# Side-chain substitutions in a minibinder against phospholipase A2

The site on phospholipase A2 studied here mixes nonpolar helix and loop surfaces with acidic and basic side chains. A binder has to cover the nonpolar parts while accommodating nearby charges of both signs. All structures and outcomes here come from prediction, not from experiment.

Target sequence: MIMVKIYGRYCGPGWTAGKARAAKDTPKKAFFAVKPIDALDNACRSHDWRCKRDGGCTSNSDRLLANAADKVAKDPSESRETRIAARVIRDGIMIASRIRLE

Starting minibinder, 81 residues: EEELKEAVKILMKQLKEYLKKGDIDGMLSIVEEMVELSPSEGIKFLIYVEEKAEENPELKKKYEEKKTKLYKNIVKVFANF

Predicted starting complex, target first:
């Protein structure tokens, strides 16, 4: 399994609560032990949690992350760095979701 | 670690040379190479490409045409969030 920090403490495969550890392998207490750094990271945490509870990611959980990331990407109050990261996450999760559905 | 830092420097220099030429295929090839060496560093390279495309409408147009293929090639970075 690949473990990649894309952003913050929750954005990336196997990146949970700031550690290289899959959400499915992270007990609830450890999962919520740190705060997300911002709205984008919070959306990633919510996605991680949904996938953990569902036993896998679904088109619904992926779409919810993509929508939240899109909102961040278009929010002028967010830093340029955060807006670009949000765009990358939005586009990446949607491509991954399509490949899962074929 | 020292070897990865050196690779990052070399590949970023090559990326910038492709950027100077406006060679999007070269730039994205570098992103894919960096992803293979270190997925986390490769994402930083992708973010850099996104920044430069925002600053250059002609580059952005070319990038948008290639973006889906790039994301498919590096999809492992986004799988199983």
């Amino acid at each position: 399994m690949i473990m990649v920090k894309i952003y913050g403490r929750y954005c990336g495969p196997g990146w949970t609560a700031g550690k290289a550890r899959a959400a499915k392998d992270t007990p609830k207490k450890a999962f919520f032990a740190v705060k997300p750094i911002d709205a984008l990271d919070n959306a990633c945490r919510s996605h991680d949690w949904r996938c953990k509870r569902d036993g896998g990611c679904t088109s619904n959980s992926d779409r919810l992350l993509a929508n939240a990331a899109d909102k961040v990407a278009k929010d002028p109050s967010e830093s340029r760095e955060t807006r670009i990261a949000a765009r990358v996450i939005r586009d990446g999760i949607m491509i991954a979701s399509r490949i899962r559905l074929e | 670690e020292e070897e990865l830092k050196e690779a990052v420097k070399i590949l970023m220099k090559q990326l910038k040379e492709y950027l100077k030429k406006g060679d999007i295929d070269g730039m994205l090839s570098i992103v894919e190479e960096m992803v293979e060496l270190s997925p986390s560093e490769g994402i930083k390279f992708l973010i850099y490409v996104e920044e430069k495309a925002e600053e250059n409408p002609e580059l952005k147009k070319k990038y948008e045409e290639k973006k889906t293929k790039l994301y498919k090639n590096i999809v492992k970075v986004f799988a199983n969030f």

The binder meets the target through its helices 3 and 4 and its terminal residue, F81. Each step makes substitutions in the current lead, initially the starting design, and is compared with it.

## 1. Positions 68 and 78

The predicted affinity conferred by T to F at position 68 and F to H at position 78, both in helix 4, trails that of the current lead by a wide margin. F68 rests on target I95, which threonine only grazed. However, F78 lay against target I6, V88 and G92, whereas H78 meets I2 instead. A polar ring probably suits that nonpolar patch poorly, although the two effects are not separated. The lead is unchanged.

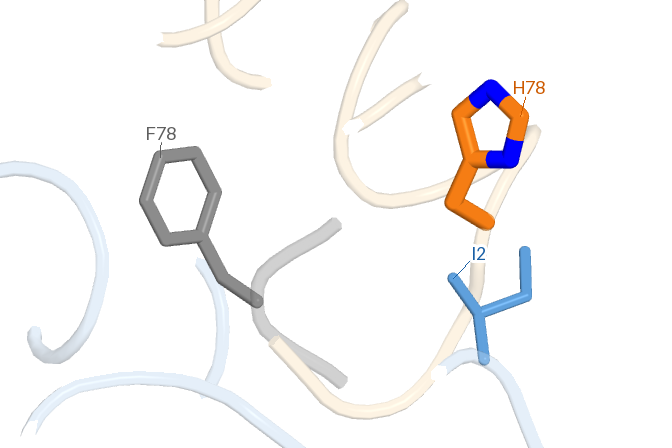
F to H at position 78 near target I2, with the old binder overlaid on the new pose; old side chains are gray, new ones orange and target residues blue. Each close-up shows one of several predicted models, with close polar atoms joined by dashes; only those that persist from model to model count as bonds in the text.

## 2. Position 67

If K to M is made at position 67 in helix 4, binding is likely to be much poorer. Binder K67 lies against target D91 and forms a salt bridge with it, despite the like charges of target R87 and R90 nearby. The methionine variant cannot be placed reliably on the target, which suggests that the charge pair helps to locate the binder. Lysine stays.

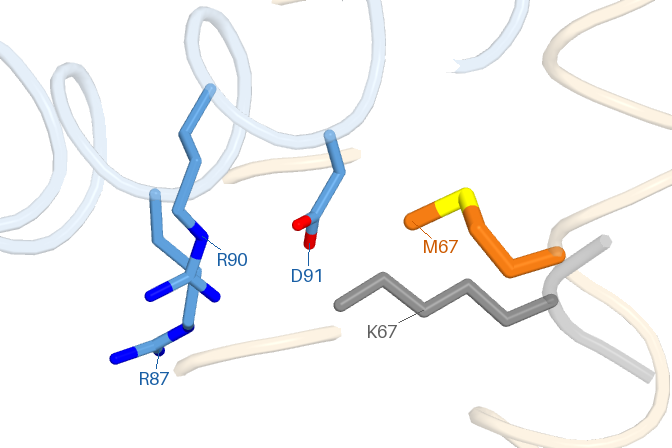
K to M at position 67, overlaid on the earlier pose, with target R87, R90 and D91.

## 3. Positions 51 and 81

In comparison to the current lead, the binder carrying E to D at position 51 and F to W at position 81 shows a predicted gain in affinity. In helix 3, D51 keeps the backbone hydrogen bond to target R80 and adds a salt bridge to it, while binder E54 and E55 give up theirs.

At the terminus, W81 occupies the same pocket as phenylalanine, among target C11, G12, P13, C44, H47, L65 and I93. It loses contact with I6 and I89 there but adds hydrogen bonds to D48 and the G12 backbone. Tryptophan offers a donor that phenylalanine lacks, plausibly suiting a nonpolar pocket that contains an acid. Either substitution could account for the gain, and both are carried forward.

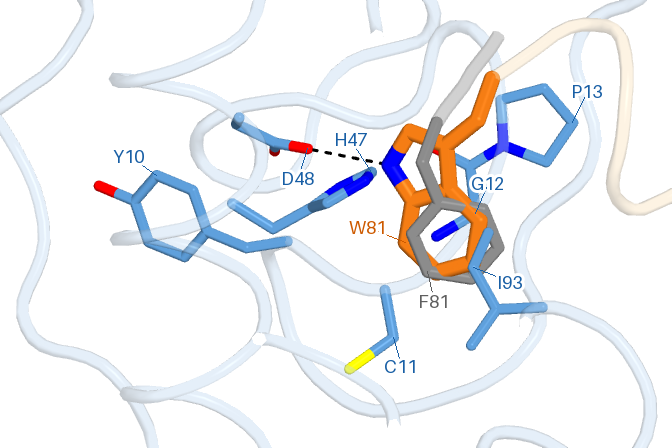
F to W at position 81, with target Y10, C11, G12, P13, H47, D48 and I93.

## 4. Positions 51 and 81

If we introduce D to Q at position 51 and W to R at position 81, we can expect far looser binding. Q51 keeps the backbone hydrogen bond to target R80 but cannot form the salt bridge. R81 leaves the pocket for target I2, and the whole binder shifts. Although arginine could in principle pair with target D48, the surrounding nonpolar walls probably favor a ring. Both substitutions are dropped, their separate costs unknown.

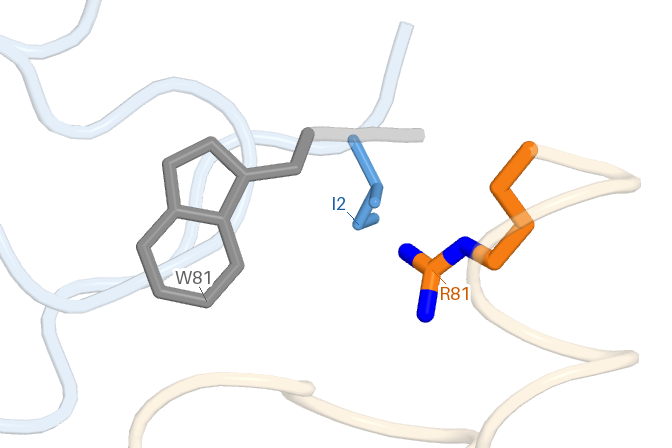
W to R at position 81 near target I2, with the old binder overlaid on the new pose.

## 5. Position 55

E to T at position 55, in helix 3, makes predicted binding weaker. Both side chains only brush target R80, and nearby packing rearranges, with binder I47 and E50 replacing L46 against target V88. These contacts do not clearly explain the loss. E55 is retained.

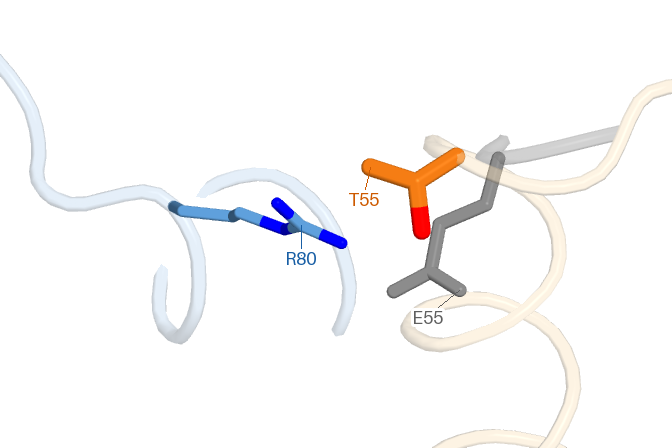
E to T at position 55, with target R80.

## 6. Position 50

With E to Q at position 50 in helix 3, predicted binding is up on the current lead. Binder E50 touched target I84 and formed a salt bridge with R87, but also sat close to the acidic D91. Q50 lies against target I84, R87 and V88. Removing the repulsion and extending the packing apparently outweigh the lost salt bridge. This variant becomes the lead.

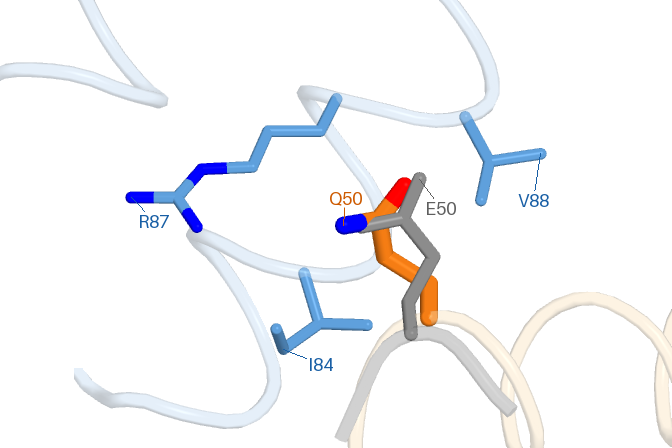
E to Q at position 50, with target I84, R87 and V88.

## 7. Positions 40, 75 and 79

The predicted affinity conferred by S to Q at position 40, V to A at position 75 and A to L at position 79 exceeds that of the current lead. In helix 3, S40 scarcely reached the target, whereas the longer Q40 contacts target V4 and hydrogen-bonds to the K5 backbone.

In helix 4, A75 gives up valine's contacts with target I95 and A96. One turn along, L79 covers target A96, I99 and R100 and keeps the backbone hydrogen bond to R100. The leucine may more than replace the lost nonpolar contact, but no single substitution can be credited. All three are kept.

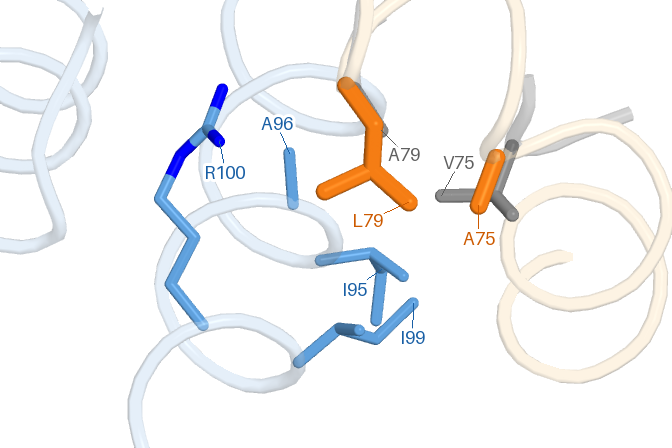
A to L at position 79 and V to A at position 75, with target I95, A96, I99 and R100.

## 8. Positions 46 and 71

If L to A at position 46 and Y to F at position 71 are made, binding is likely to be comparable. In helix 3, A46 loses most of leucine's contact with target V88. In helix 4, the ring moves from target D91, G92 and I95 to V88 and D91. Binder I47 also settles on V88, so neighbors may compensate for the smaller side chain. The tyrosine hydroxyl appears dispensable in this combination. The lead stands.

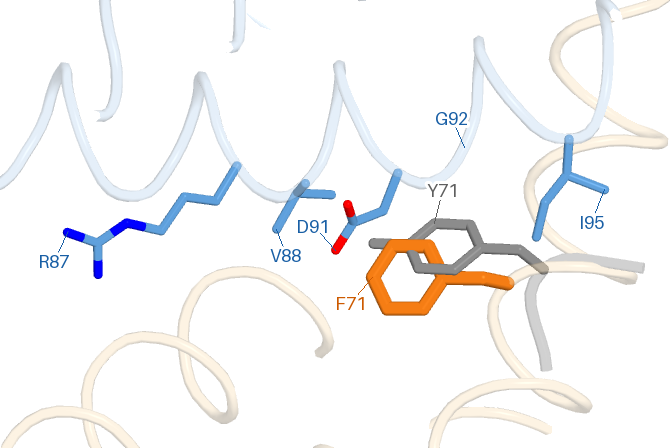
Y to F at position 71, with target R87, V88, D91, G92 and I95.

## 9. Positions 47, 54 and 70

In comparison to the current lead, the binder carrying I to L at position 47, E to D at position 54 and L to F at position 70 shows essentially no change in predicted affinity. In helix 3, L47 meets target V88 more fully than isoleucine did. The shorter D54 loses packing against target I84 and R87 but preserves the R87 salt bridge. Position 70 in helix 4 makes no lasting contact with either side chain. None is adopted.

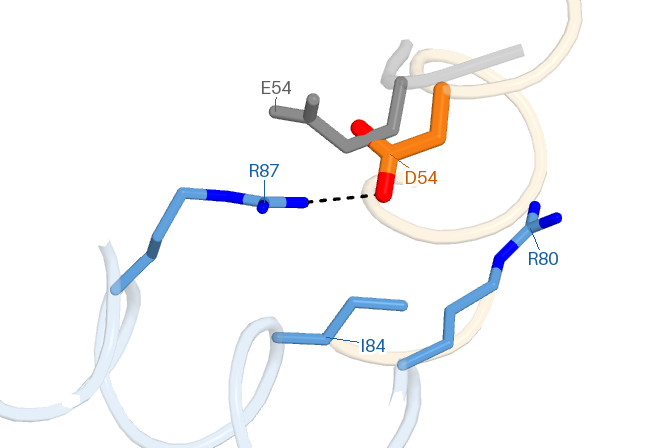
E to D at position 54, with target R80, I84 and R87.

## 10. Position 71

If we introduce Y to Q at position 71, the prediction is much looser binding. Tyrosine covered target D91, G92 and I95, while glutamine has no stable partner. New hydrogen bonds from binder Q50 to target R87 and D91 do not make up the difference. Together with step 8, this suggests that a broad ring suits the flat helix surface around target G92. Y71 stays.

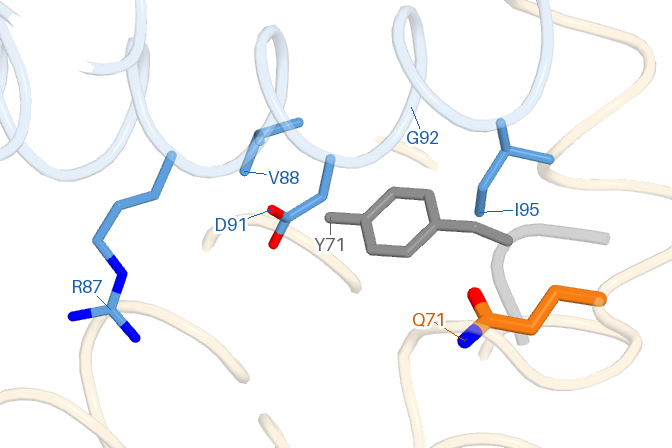
Y to Q at position 71, with target R87, V88, D91, G92 and I95.

## 11. Positions 55, 72 and 79

Combining E to Q at position 55, K to R at position 72 and L to V at position 79 leaves predicted binding about the same. Q55 remains marginal beside target R80. In helix 4, R72 forms a salt bridge with target E102, where lysine only skimmed I95. V79 retains target A96, I99 and the R100 backbone hydrogen bond but no longer packs against R100. Small gains and losses may cancel, and the lead is unchanged.

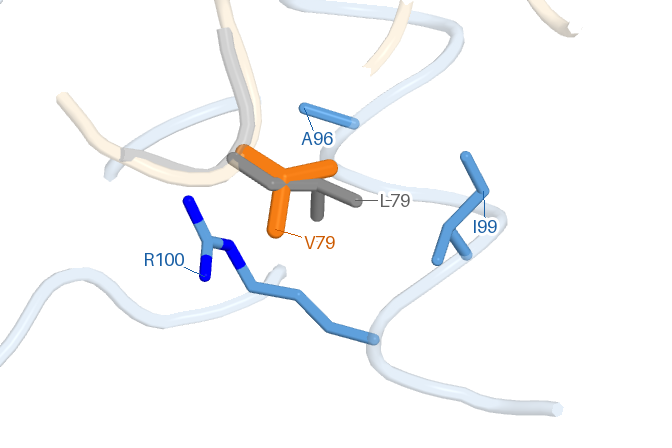
L to V at position 79, with target A96, I99 and R100.

## 12. Positions 47, 55 and 78

With I to L at position 47, E to L at position 55 and F to M at position 78, predicted binding is down on the current lead. L47 gains packing on target I84, A85 and V88, while L55 loses even the faint contact with R80. M78 keeps target G92 and I93 but loses I6, and binder Q40 loses its hydrogen bond. Methionine may fill the space less well than a ring, though position 55 could also contribute, as in step 5. The set is discarded.

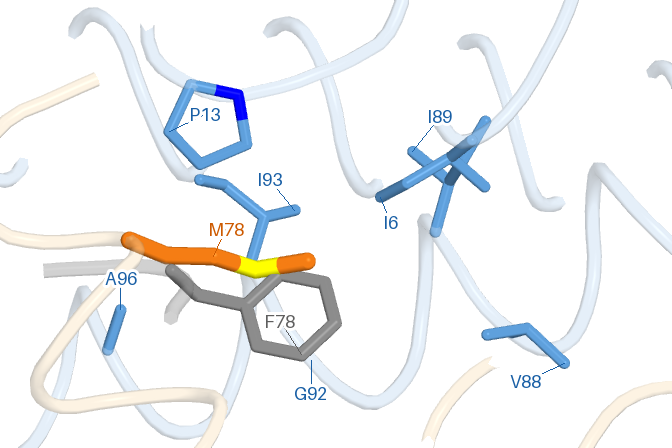
F to M at position 78, with target I6, P13, V88, I89, G92, I93 and A96.

## 13. Position 78

The predicted affinity conferred by F to N at position 78 falls far below that of the current lead. Phenylalanine spans target I6, G92 and I93, whereas asparagine, like histidine in step 1, ends up against I2. Binder I43 and L46 also lose their contacts with target I6 and V88, respectively. This lone substitution supports the inference that the patch needs a large nonpolar side chain. F78 is retained.

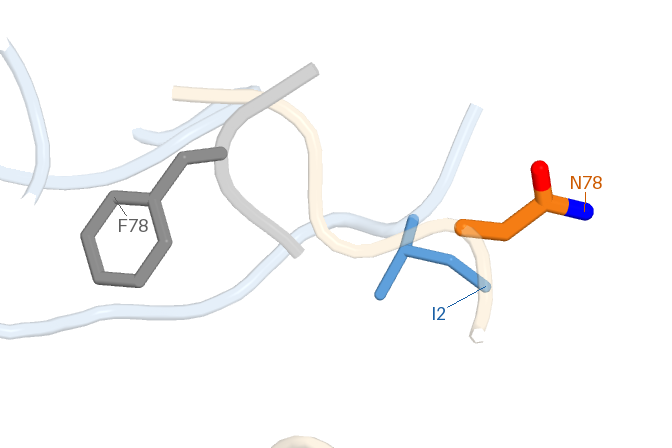
F to N at position 78 near target I2, with the old binder overlaid on the new pose.

## 14. Positions 40, 50 and 51

If Q to E at position 40, Q to Y at position 50 and D to E at position 51 are made, binding is likely to be poorer. E40 still touches target V4 but loses the hydrogen bond to the K5 backbone, perhaps because its side chain has no donor. Y50 preserves glutamine's packing and adds a hydrogen bond to target D91. E51 gains contact with target I84 but loses the R80 salt bridge. The lost polar contacts may dominate, although their shares are unresolved. The lead stands.

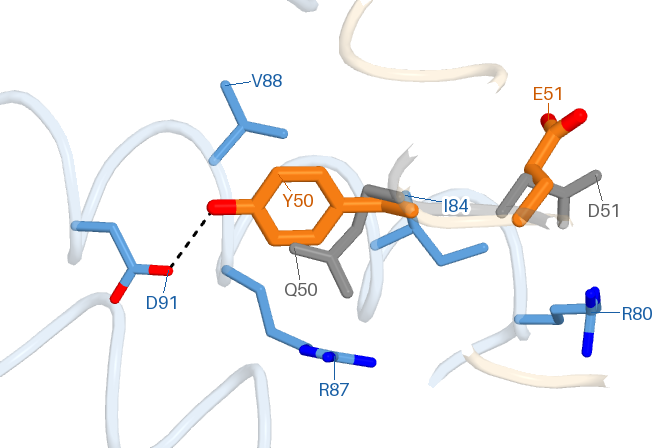
Q to Y at position 50 and D to E at position 51, with target R80, I84, R87, V88 and D91.

## 15. Positions 54 and 75

In comparison to the current lead, the binder carrying E to D at position 54 and A to N at position 75 shows similar predicted affinity. D54 again keeps the salt bridge to target R87 with less packing, and N75 reaches target I99, which alanine hardly met. Binder Q50 trades its packing for a hydrogen bond to R87. Either acid seems adequate at position 54. Neither substitution is carried forward.

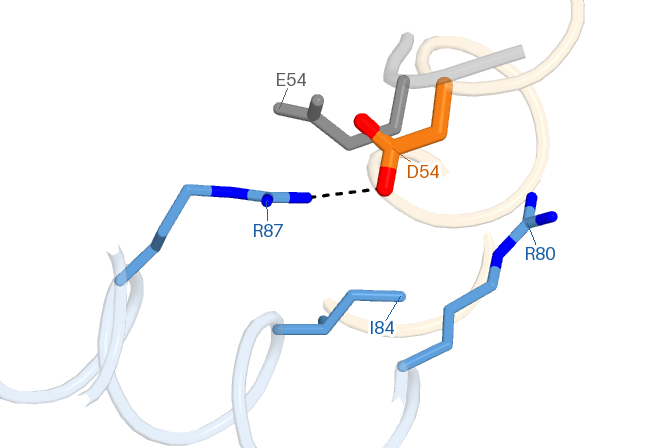
E to D at position 54, with target R80, I84 and R87.

## 16. Position 47

If we introduce I to L at position 47, we can expect steady binding. Leucine lies against target I84, A85 and V88, whereas isoleucine only grazed I6, I84 and V88. The closer contact brings no evident benefit, suggesting that the loss in step 12 arose from the other substitutions. I47 remains.

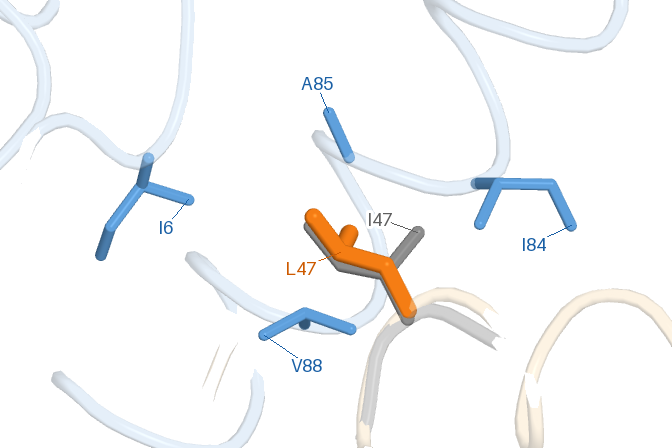
I to L at position 47, with target I6, I84, A85 and V88.

## 17. Positions 46, 78 and 79

Combining L to K at position 46, F to L at position 78 and L to K at position 79 makes predicted binding far weaker. No dependable binding geometry emerges, so the new contacts are unknown. The lysines replace leucines that covered target V88 and the A96, I99 and R100 patch, while L78 removes the ring from target I6, G92 and I93. Charge on nonpolar surfaces and reduced bulk are both plausible causes. The variant is dropped.

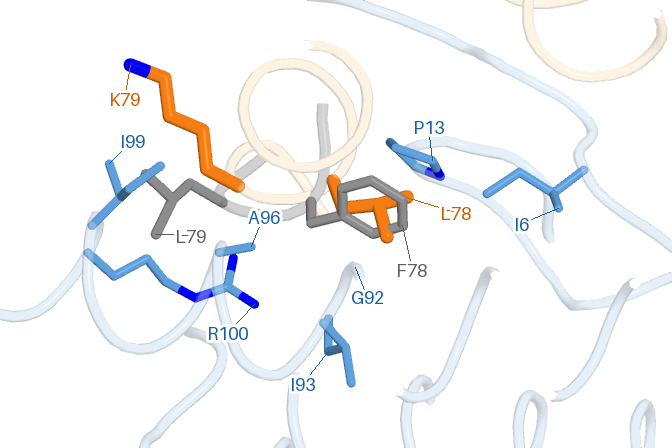
F to L at position 78 and L to K at position 79, with target I6, P13, G92, I93, A96, I99 and R100.

## The final design and what the target favors

The best design is the lead from step 7, which carries Q40, Q50, D51, A75, L79 and W81. Its interface is modelled with confidence, and it is predicted to bind far better than the starting design.

Final sequence: EEELKEAVKILMKQLKEYLKKGDIDGMLSIVEEMVELSPQEGIKFLIYVQDKAEENPELKKKYEEKKTKLYKNIAKVFLNW

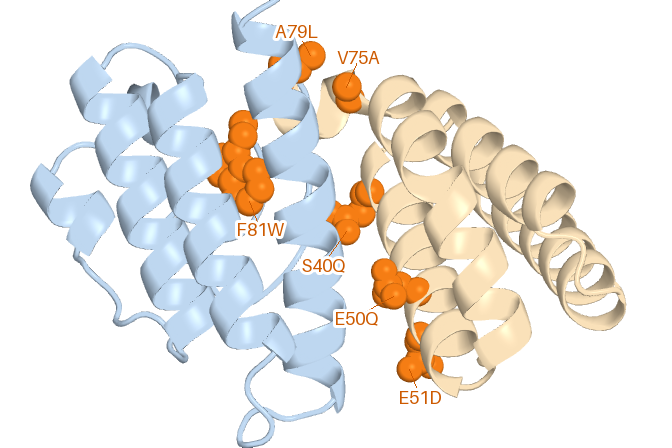
The final complex, with the target pale blue, the binder pale orange and side chains that differ from the start as orange spheres.

The predictions favor aromatic side chains at three binder positions: a ring at 71 over target D91 and G92, phenylalanine at 78 against target I6, G92 and I93, and tryptophan at 81 in the pocket beside target H47 and D48. Leucine or valine at 79 extends the nonpolar cover to target A96 and I99.

Around these, the predictions favor binder K67 opposite target D91, D51 opposite target R80, an acid at 54 opposite target R87, neutral glutamine at 50, and glutamine at 40 reaching the target K5 backbone. The evidence for positions 40, 51, 54, 79 and 81 comes only from combined substitutions. Binder positions 47, 70, 72 and 75 appear tolerant of the changes tried.

The predictions disfavor polar replacements for the rings, methionine in place of K67, threonine at 55, and an acid at 50, where pairing with target R87 also means approaching D91.